# Reshaping a minibinder against a RelE/ParE family toxin

The target, a bacterial type II toxin-antitoxin system toxin of the RelE/ParE family: MKILHNKRRIQRTKRFARDIKKISESVQKEAFQISQKLADDIFHASLNVCSMTGLKGIYRVVIKKDYRMIFSFDRENLYLLRIGHRKDIYRKMEL

The starting design, a 70-residue helical minibinder: DDDDEDDDEDAELAKNPAARRLVRRAARLFRRAKRAIRRAVRRGELTKDEGQQIFMIAFLLKDLLVNALQ

Modelled complex:
Amino acid sequence: MKILHNKRRIQRTKRFARDIKKISESVQKEAFQISQKLADDIFHASLNVCSMTGLKGIYRVVIKKDYRMIFSFDRENLYLLRIGHRKDIYRKMEL
Amino acid sequence: DDDDEDDDEDAELAKNPAARRLVRRAARLFRRAKRAIRRAVRRGELTKDEGQQIFMIAFLLKDLLVNALQ
């Protein structure tokens, strides 16, 4: 009998892969650690997770004070959508 | 500008030529949607907050669509 783990699988978009290459290695390492924590428990007490206002099902988490990682999830998967400095990450999403 | 470069990069990563055409079409439709939303806000047909919410949805939807074609 195989025991299935309930940890969400981490899915990264191609856009996220490009975003991650534009940030420092230190931020990349912290993003990896935070993504593992999110896969275990989206609402872990040590994580600064908020829903994005007006975007049902879209969340952001704080990384090293000034960085944000935007994600969504379902029962089986964690979807990493965007990552970047707070000054930059929302610029392209402003009307 | 940055948007044009991102659209070109997205299209170059498409899984096949048909997917690449769809990526470029999605980019064109997204730019048209942005202009239409801005126009609707200017005309008072949408509030500024409503326009911003619709645009953020469109932006993330376009990113997800493009990812499915890569």

The target site included a basic helical face bearing Lys14, Arg15, Arg18 and Lys22, strand residues Ile70, Leu81 and Arg82, and a loop around Met52 and Thr53. Alongside lay the target's C-terminal stretch, from Arg91 to Leu95.

Nothing was measured at the bench, so all structures and effects on binding here are model predictions. Each variant was made from the best design so far, the baseline, and compared with it. The starting design had no reliably placed binding pose.

## The binder's third helix and N-terminus

F59W, in the third helix, was predicted to destabilize the complex. Neither the phenylalanine nor the tryptophan design settled into a dependable pose, so no contact could explain the difference.

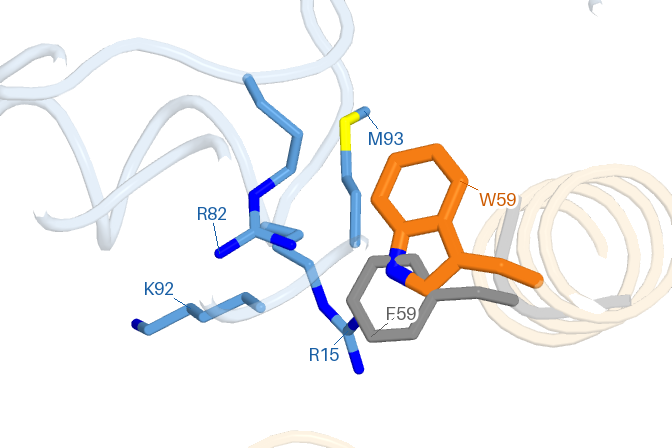
F59W near target Arg15, Arg82, Lys92 and Met93, with the old side chain gray, the new one orange and target residues blue. Here and below, any dashes link polar atoms that lie close in one sampled model; the text follows the consensus of the predictions, so the two can differ.

With N67D, near the end of that helix, predicted affinity was far higher. A defined pose emerged, in which Asp67 lay against target Thr13 and made hydrogen bonds with target Lys14, including its backbone. A carboxylate is a strong hydrogen-bond acceptor and probably suited this positively charged surface better than the neutral amide. This variant became the baseline.

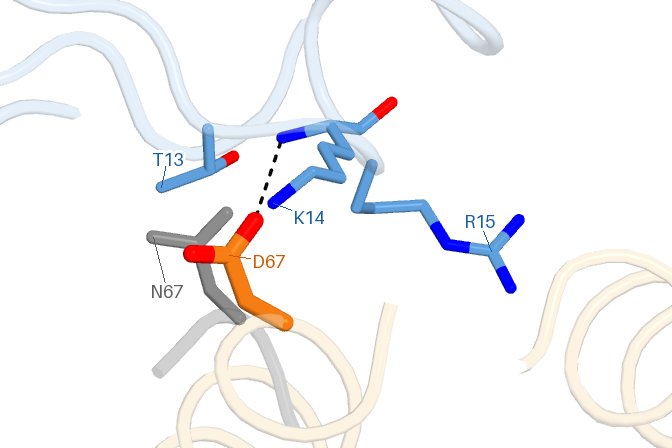
N67D beside target Thr13, Lys14 and Arg15.

D2S, in the N-terminal loop, left predicted affinity essentially unchanged. A salt bridge to target Arg91 became a hydrogen bond from serine, suggesting that the charge mattered little here. Asp2 was retained.

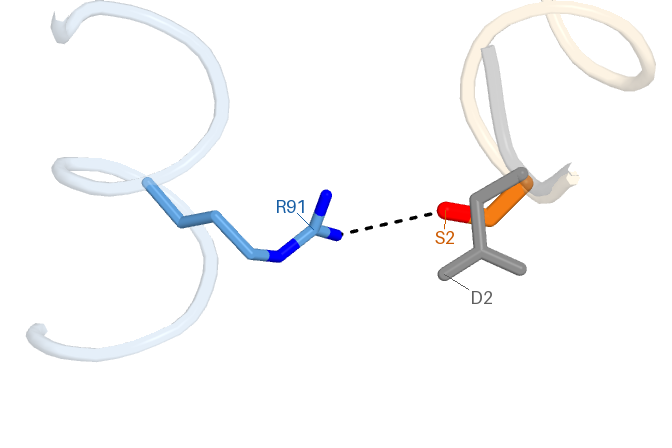
D2S with target Arg91.

## Around the target's C-terminus and strands

The Q52W variant was predicted to bind far more weakly. Gln52, early in the third helix, had hydrogen-bonded to the backbone of target Met93 and Leu95 and rested against Glu94. With tryptophan the pose became uncertain, perhaps because a rigid indole could not fit so close to the target's main chain.

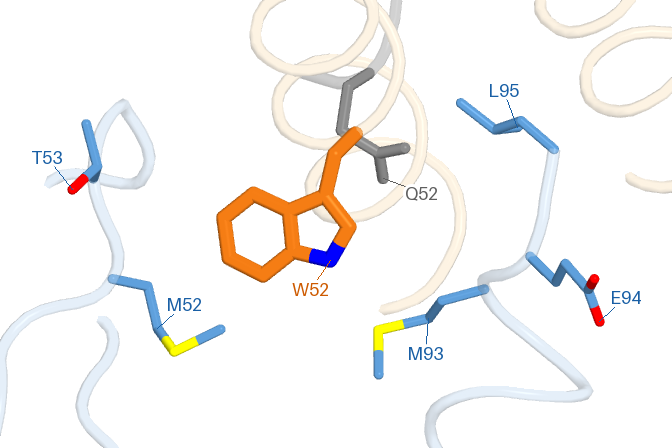
Q52W among target Met52, Thr53, Met93, Glu94 and Leu95.

R38N, in the second helix, lowered predicted affinity. Arg38 had packed against target Leu95, whereas asparagine only grazed it. The shorter side chain probably lacked the reach to cover the leucine.

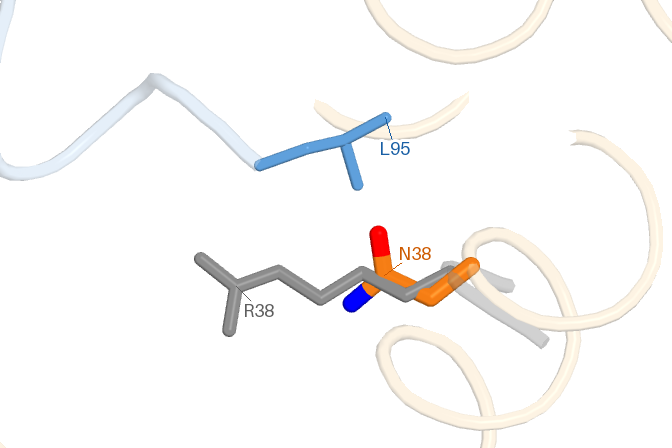
R38N next to target Leu95.

L64Q was predicted to destabilize the complex. Leu64, in the third helix, had only brushed target Thr13 and Leu81, and glutamine made no lasting contact. So small a change in contacts did not clearly account for the outcome.

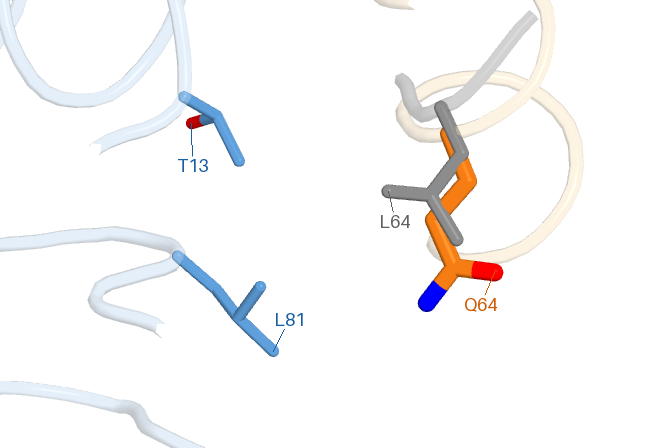
L64Q near target Thr13 and Leu81.

For R38Q, predicted binding was about level with the baseline. Glutamine, one methylene longer than asparagine, kept the packing on target Leu95. Together, the two replacements suggested that length mattered more than positive charge at this position. Arg38 stayed.

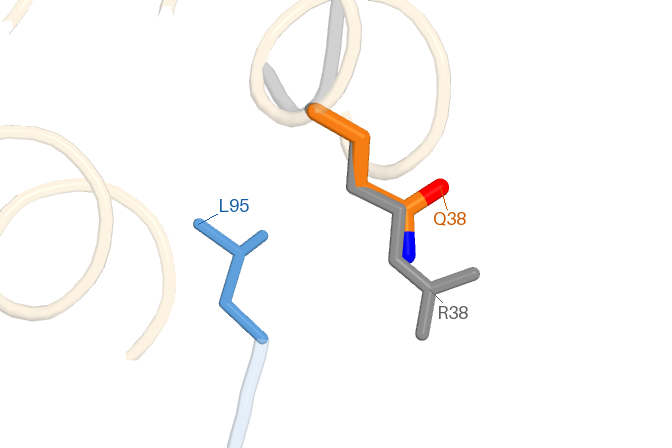
R38Q alongside target Leu95.

Combining D6E with F55G gave a lower predicted affinity. In the first helix, Glu6 preserved the salt bridge to target Lys92. In the third, Phe55 had covered target Met93, Glu94 and Leu95, while glycine scarcely reached Met93. Binder Gln52 also lost its backbone hydrogen bonds, although binder Asp3 and Lys34 gained contacts with Lys92. Removing the ring, and putting flexible glycine in a helix, seemed the likelier cause, but neither replacement was tested alone.

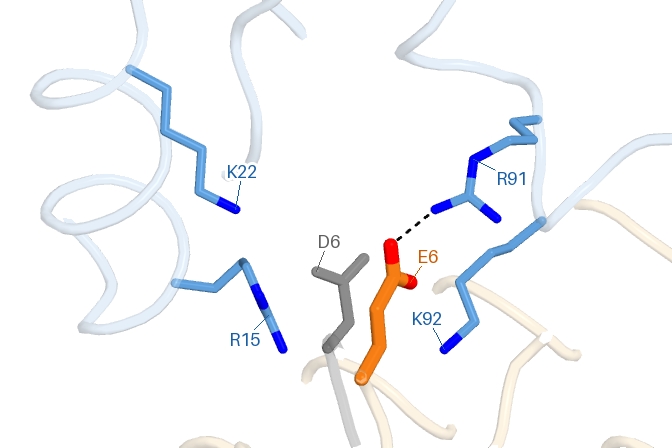
D6E with target Arg15, Lys22, Arg91 and Lys92.

F59N was predicted to weaken binding. In the posed baseline, Phe59 lay on target Lys92 and Met93; asparagine, presumably too short, held neither. Binder Asp6 gained a salt bridge to target Arg15, but binder contacts with target Arg18 and Leu95 were lost.

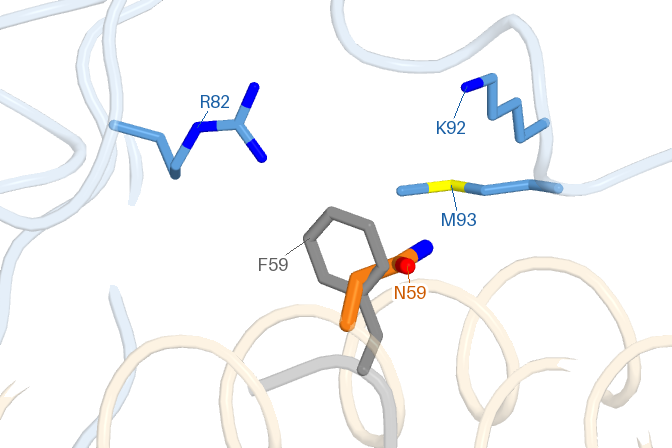
F59N near target Arg82, Lys92 and Met93.

Q52L with M56F was predicted to destabilize the complex severely, and no reliable pose remained. Leucine could not make Gln52's side-chain hydrogen bonds. Met56, a helical turn away, had nestled among target Met52, Thr53, Leu55 and Met93, where a stiff ring may have fitted poorly. Either replacement, or both, could have been responsible.

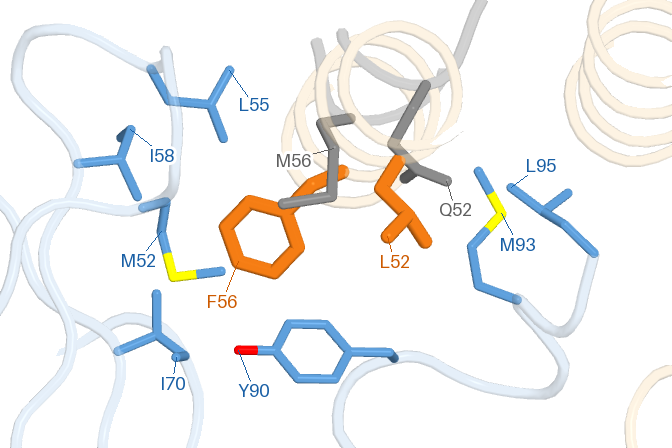
Q52L and M56F with target Met52, Leu55, Ile58, Ile70, Tyr90, Met93 and Leu95.

F59E raised predicted affinity. Like phenylalanine and unlike asparagine, glutamate packed against target Lys92 and Met93. Its charge may have suited the basic surroundings, though it formed no salt bridge. Elsewhere, target Arg15 exchanged binder Asp10 for Asp6 as a partner, target Leu95 exchanged binder Ile37 for Val41, and binder Lys34 bonded to the Lys92 backbone. Glu59 entered the baseline.

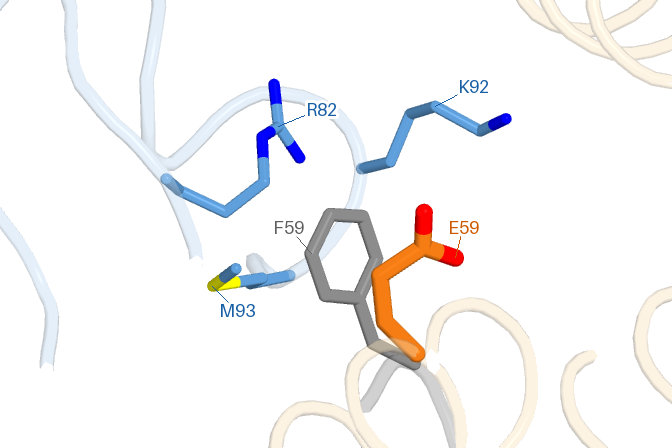
F59E beside target Arg82, Lys92 and Met93.

The variant carrying E59W and D63L was predicted to bind more tightly. Trp59 kept the contact with target Met93 and leaned on Arg82 in place of Lys92. One turn along, Asp63 had formed salt bridges with target Arg15 and Arg82; leucine instead packed against Arg15 and Leu81. Binder Glu9 picked up a salt bridge to Arg15.

Nonpolar surface laid over the target's strand residues plausibly outweighed the lost charge pairs. Tryptophan at 59 had been unfavorable in the starting design, so its value may have depended on Asp67 or Leu63, or the gain may have come from the leucine. Both replacements were carried forward.

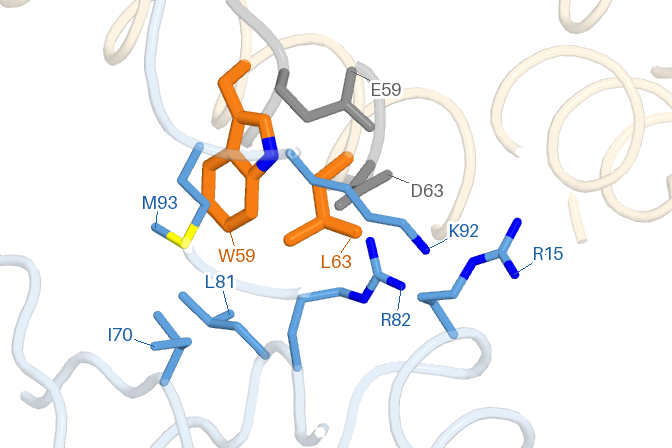
E59W and D63L with target Arg15, Ile70, Leu81, Arg82, Lys92 and Met93.

## The two ends of the interface

With I37K and D67E, predicted affinity fell steeply. Ile37, in the second helix, had packed on target Leu95, and lysine found no stable partner. Glu67 still touched target Thr13 and bonded to the Lys14 backbone, but lacked the further hydrogen bond and the salt bridge that Asp67 made with Lys14 in this baseline. Binder Gln52 and Phe55 also let go of Leu95. Both ends of the interface had loosened, so the loss could not be assigned to one replacement.

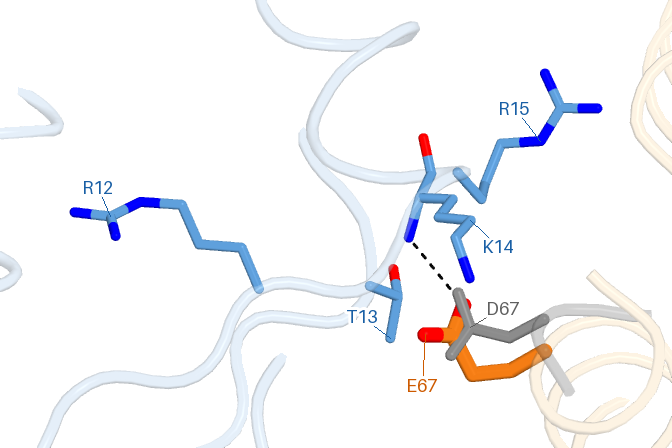
D67E with target Arg12, Thr13, Lys14 and Arg15.

D2E made no appreciable difference to predicted binding. Binder residue 2 no longer had a persistent target contact, and lengthening it did not create one. The baseline stood.

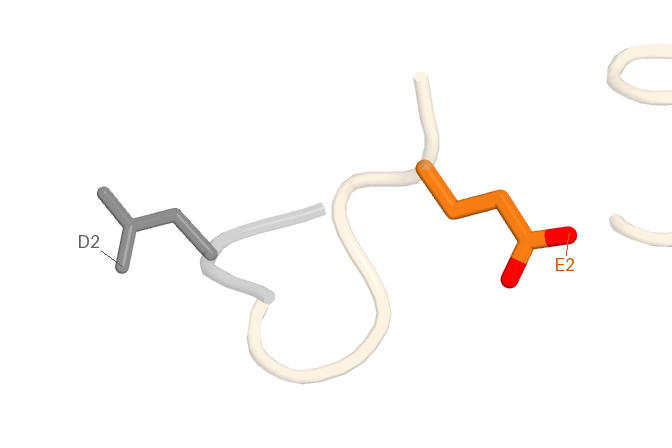
D2E, with the old binder laid onto the new pose and no target residue close enough to draw.

E9F, Q52E and L63D together were predicted to destabilize the complex greatly, leaving its pose unresolved. Glu9, in the first helix, had made salt bridges with target Arg15, Arg18 and Lys22, which phenylalanine could not do. Glutamate at 52 could not donate hydrogen bonds to the target's Met93 and Leu95 backbone, and brought negative charge near Glu94 and the terminal carboxylate. Aspartate at 63 replaced the leucine that had packed on target Arg15 and Leu81. Their separate costs remained unknown.

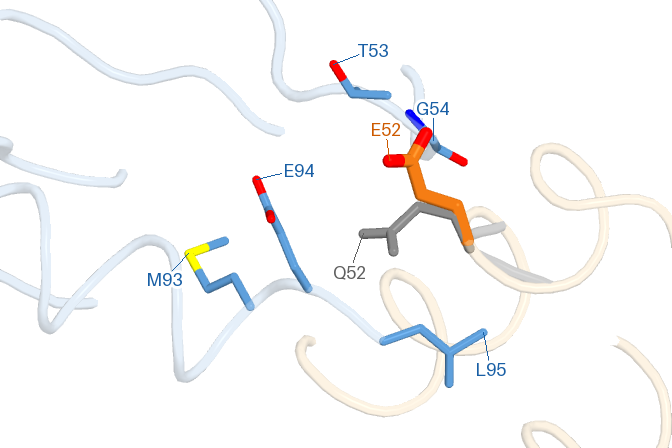
Q52E, laid onto the earlier design's pose, with target Thr53, Gly54, Met93, Glu94 and Leu95.

## The target's Met52 loop and the interface margins

D2E, L13Q and M56L were jointly predicted to stabilize the complex. Glu2 only skimmed target Arg91, and Gln13, in the first helix, rested on target Arg18 as leucine had. Leu56 kept target Met93 but traded Leu55 for Met52. Nearby, binder Gln52 packed on target Thr53 and binder Gln53 bonded to its backbone, while binder Leu63 shifted from target Arg15 to Thr13.

Since D2E alone had been neutral, the gain probably involved the other two, perhaps through a closer fit to the loop or a more polar neighbor for Arg18. All three joined the baseline.

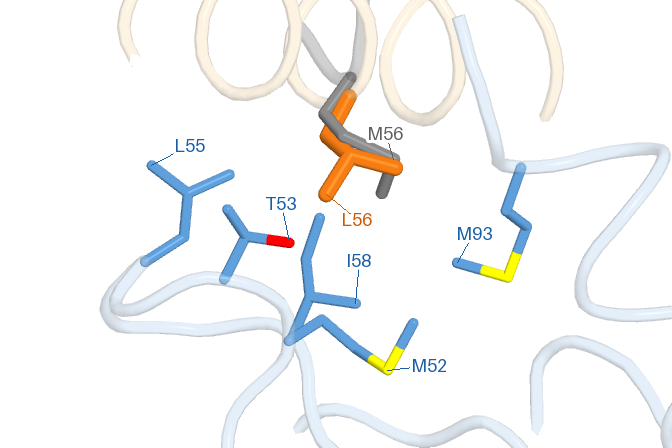
M56L among target Met52, Thr53, Leu55, Ile58 and Met93.

Predicted affinity held steady with D1L. Neither side chain at the binder's N-terminus engaged the target consistently, and Asp1 was kept.

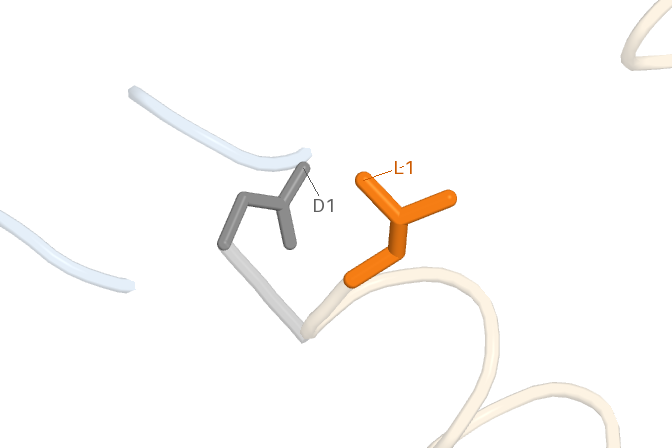
D1L, with the old binder laid onto the new pose and no target residue within drawing range.

F55H with L64Q was predicted to bind about as tightly as the baseline and was not adopted. Histidine gave up phenylalanine's packing on target Met93 and Glu94, but still covered Leu95 and hydrogen-bonded to the Met93 backbone. Gln64 again lost a marginal contact with target Leu81. Because L64Q had been unfavorable earlier, either histidine compensated or the position mattered less in this background.

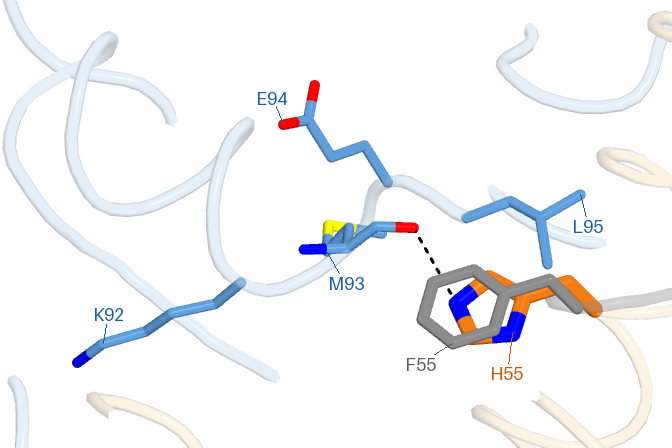
F55H with target Lys92, Met93, Glu94 and Leu95.

Q52K had little effect on predicted affinity. Lysine lost the hydrogen bonds to the target backbone and only grazed target Met52 and Leu95, while binder Lys34 bonded to the target Glu94 backbone and binder Trp59 reached target Ile58. Glutamine's bonds were therefore dispensable here. A flexible, positive side chain may have been tolerated near the acidic terminus where tryptophan had not been. Gln52 remained.

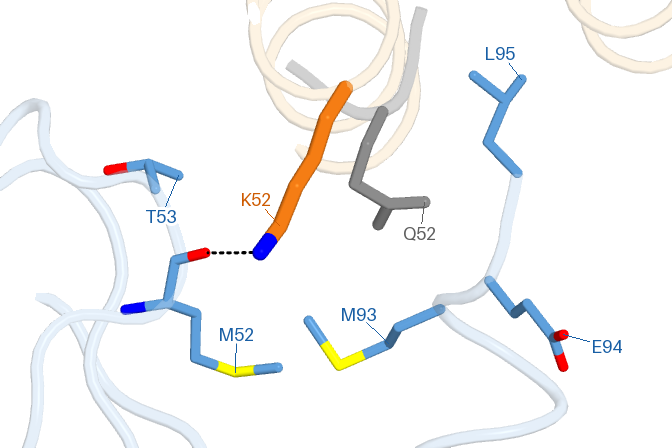
Q52K near target Met52, Thr53, Met93, Glu94 and Leu95.

## What the target wants from a binder

The best design carried D2E, L13Q, M56L, F59W, D63L and N67D. It had a confidently modelled interface and was predicted to bind far more tightly than the start.

Its sequence: DEDDEDDDEDAEQAKNPAARRLVRRAARLFRRAKRAIRRAVRRGELTKDEGQQIFLIAWLLKLLLVDALQ

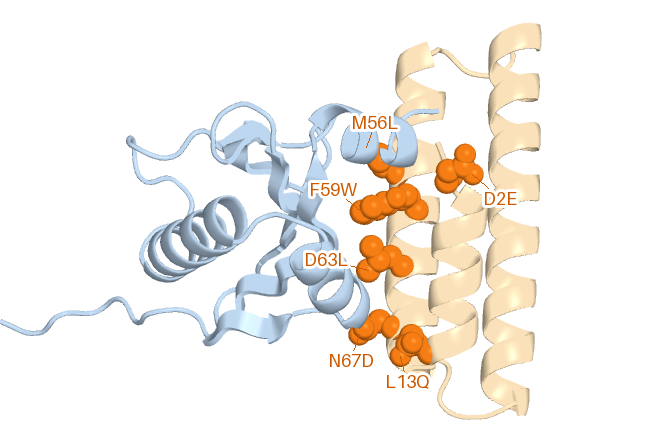
The whole final complex, with the target pale blue, the binder pale orange and side chains that differ from the start as orange spheres.

The predictions favored acidic residues against the target's basic helical face. Binder Asp67, beside target Thr13 and Lys14, gave the clearest gain from a single replacement. Binder Asp6, Glu9 and Asp10 supplied salt bridges to target Arg15, Arg18 and Lys22, with Asp6 also reaching Arg82 and Lys92.

In the center, they favored nonpolar packing from binder Leu56, Trp59 and Leu63 across target Met52, Ile70, Leu81, Arg82 and Met93, although these replacements succeeded only in combinations. Position 59 seemed to need reach, with the preferred side chain depending on context.

Around target Leu95, they favored keeping binder Ile37, a long side chain at 38, a ring at 55, and glutamine or lysine at 52. The binder's first two positions mattered little.

The clearest replacements to avoid were tryptophan at 52 and asparagine at 38 or 59, while glutamine at 64 was a risk. Phenylalanine at 9 or 56, lysine at 37, leucine or glutamate at 52, glycine at 55, a return to aspartate at 63 and glutamate at 67 were suspect, but their predicted losses came only alongside other changes.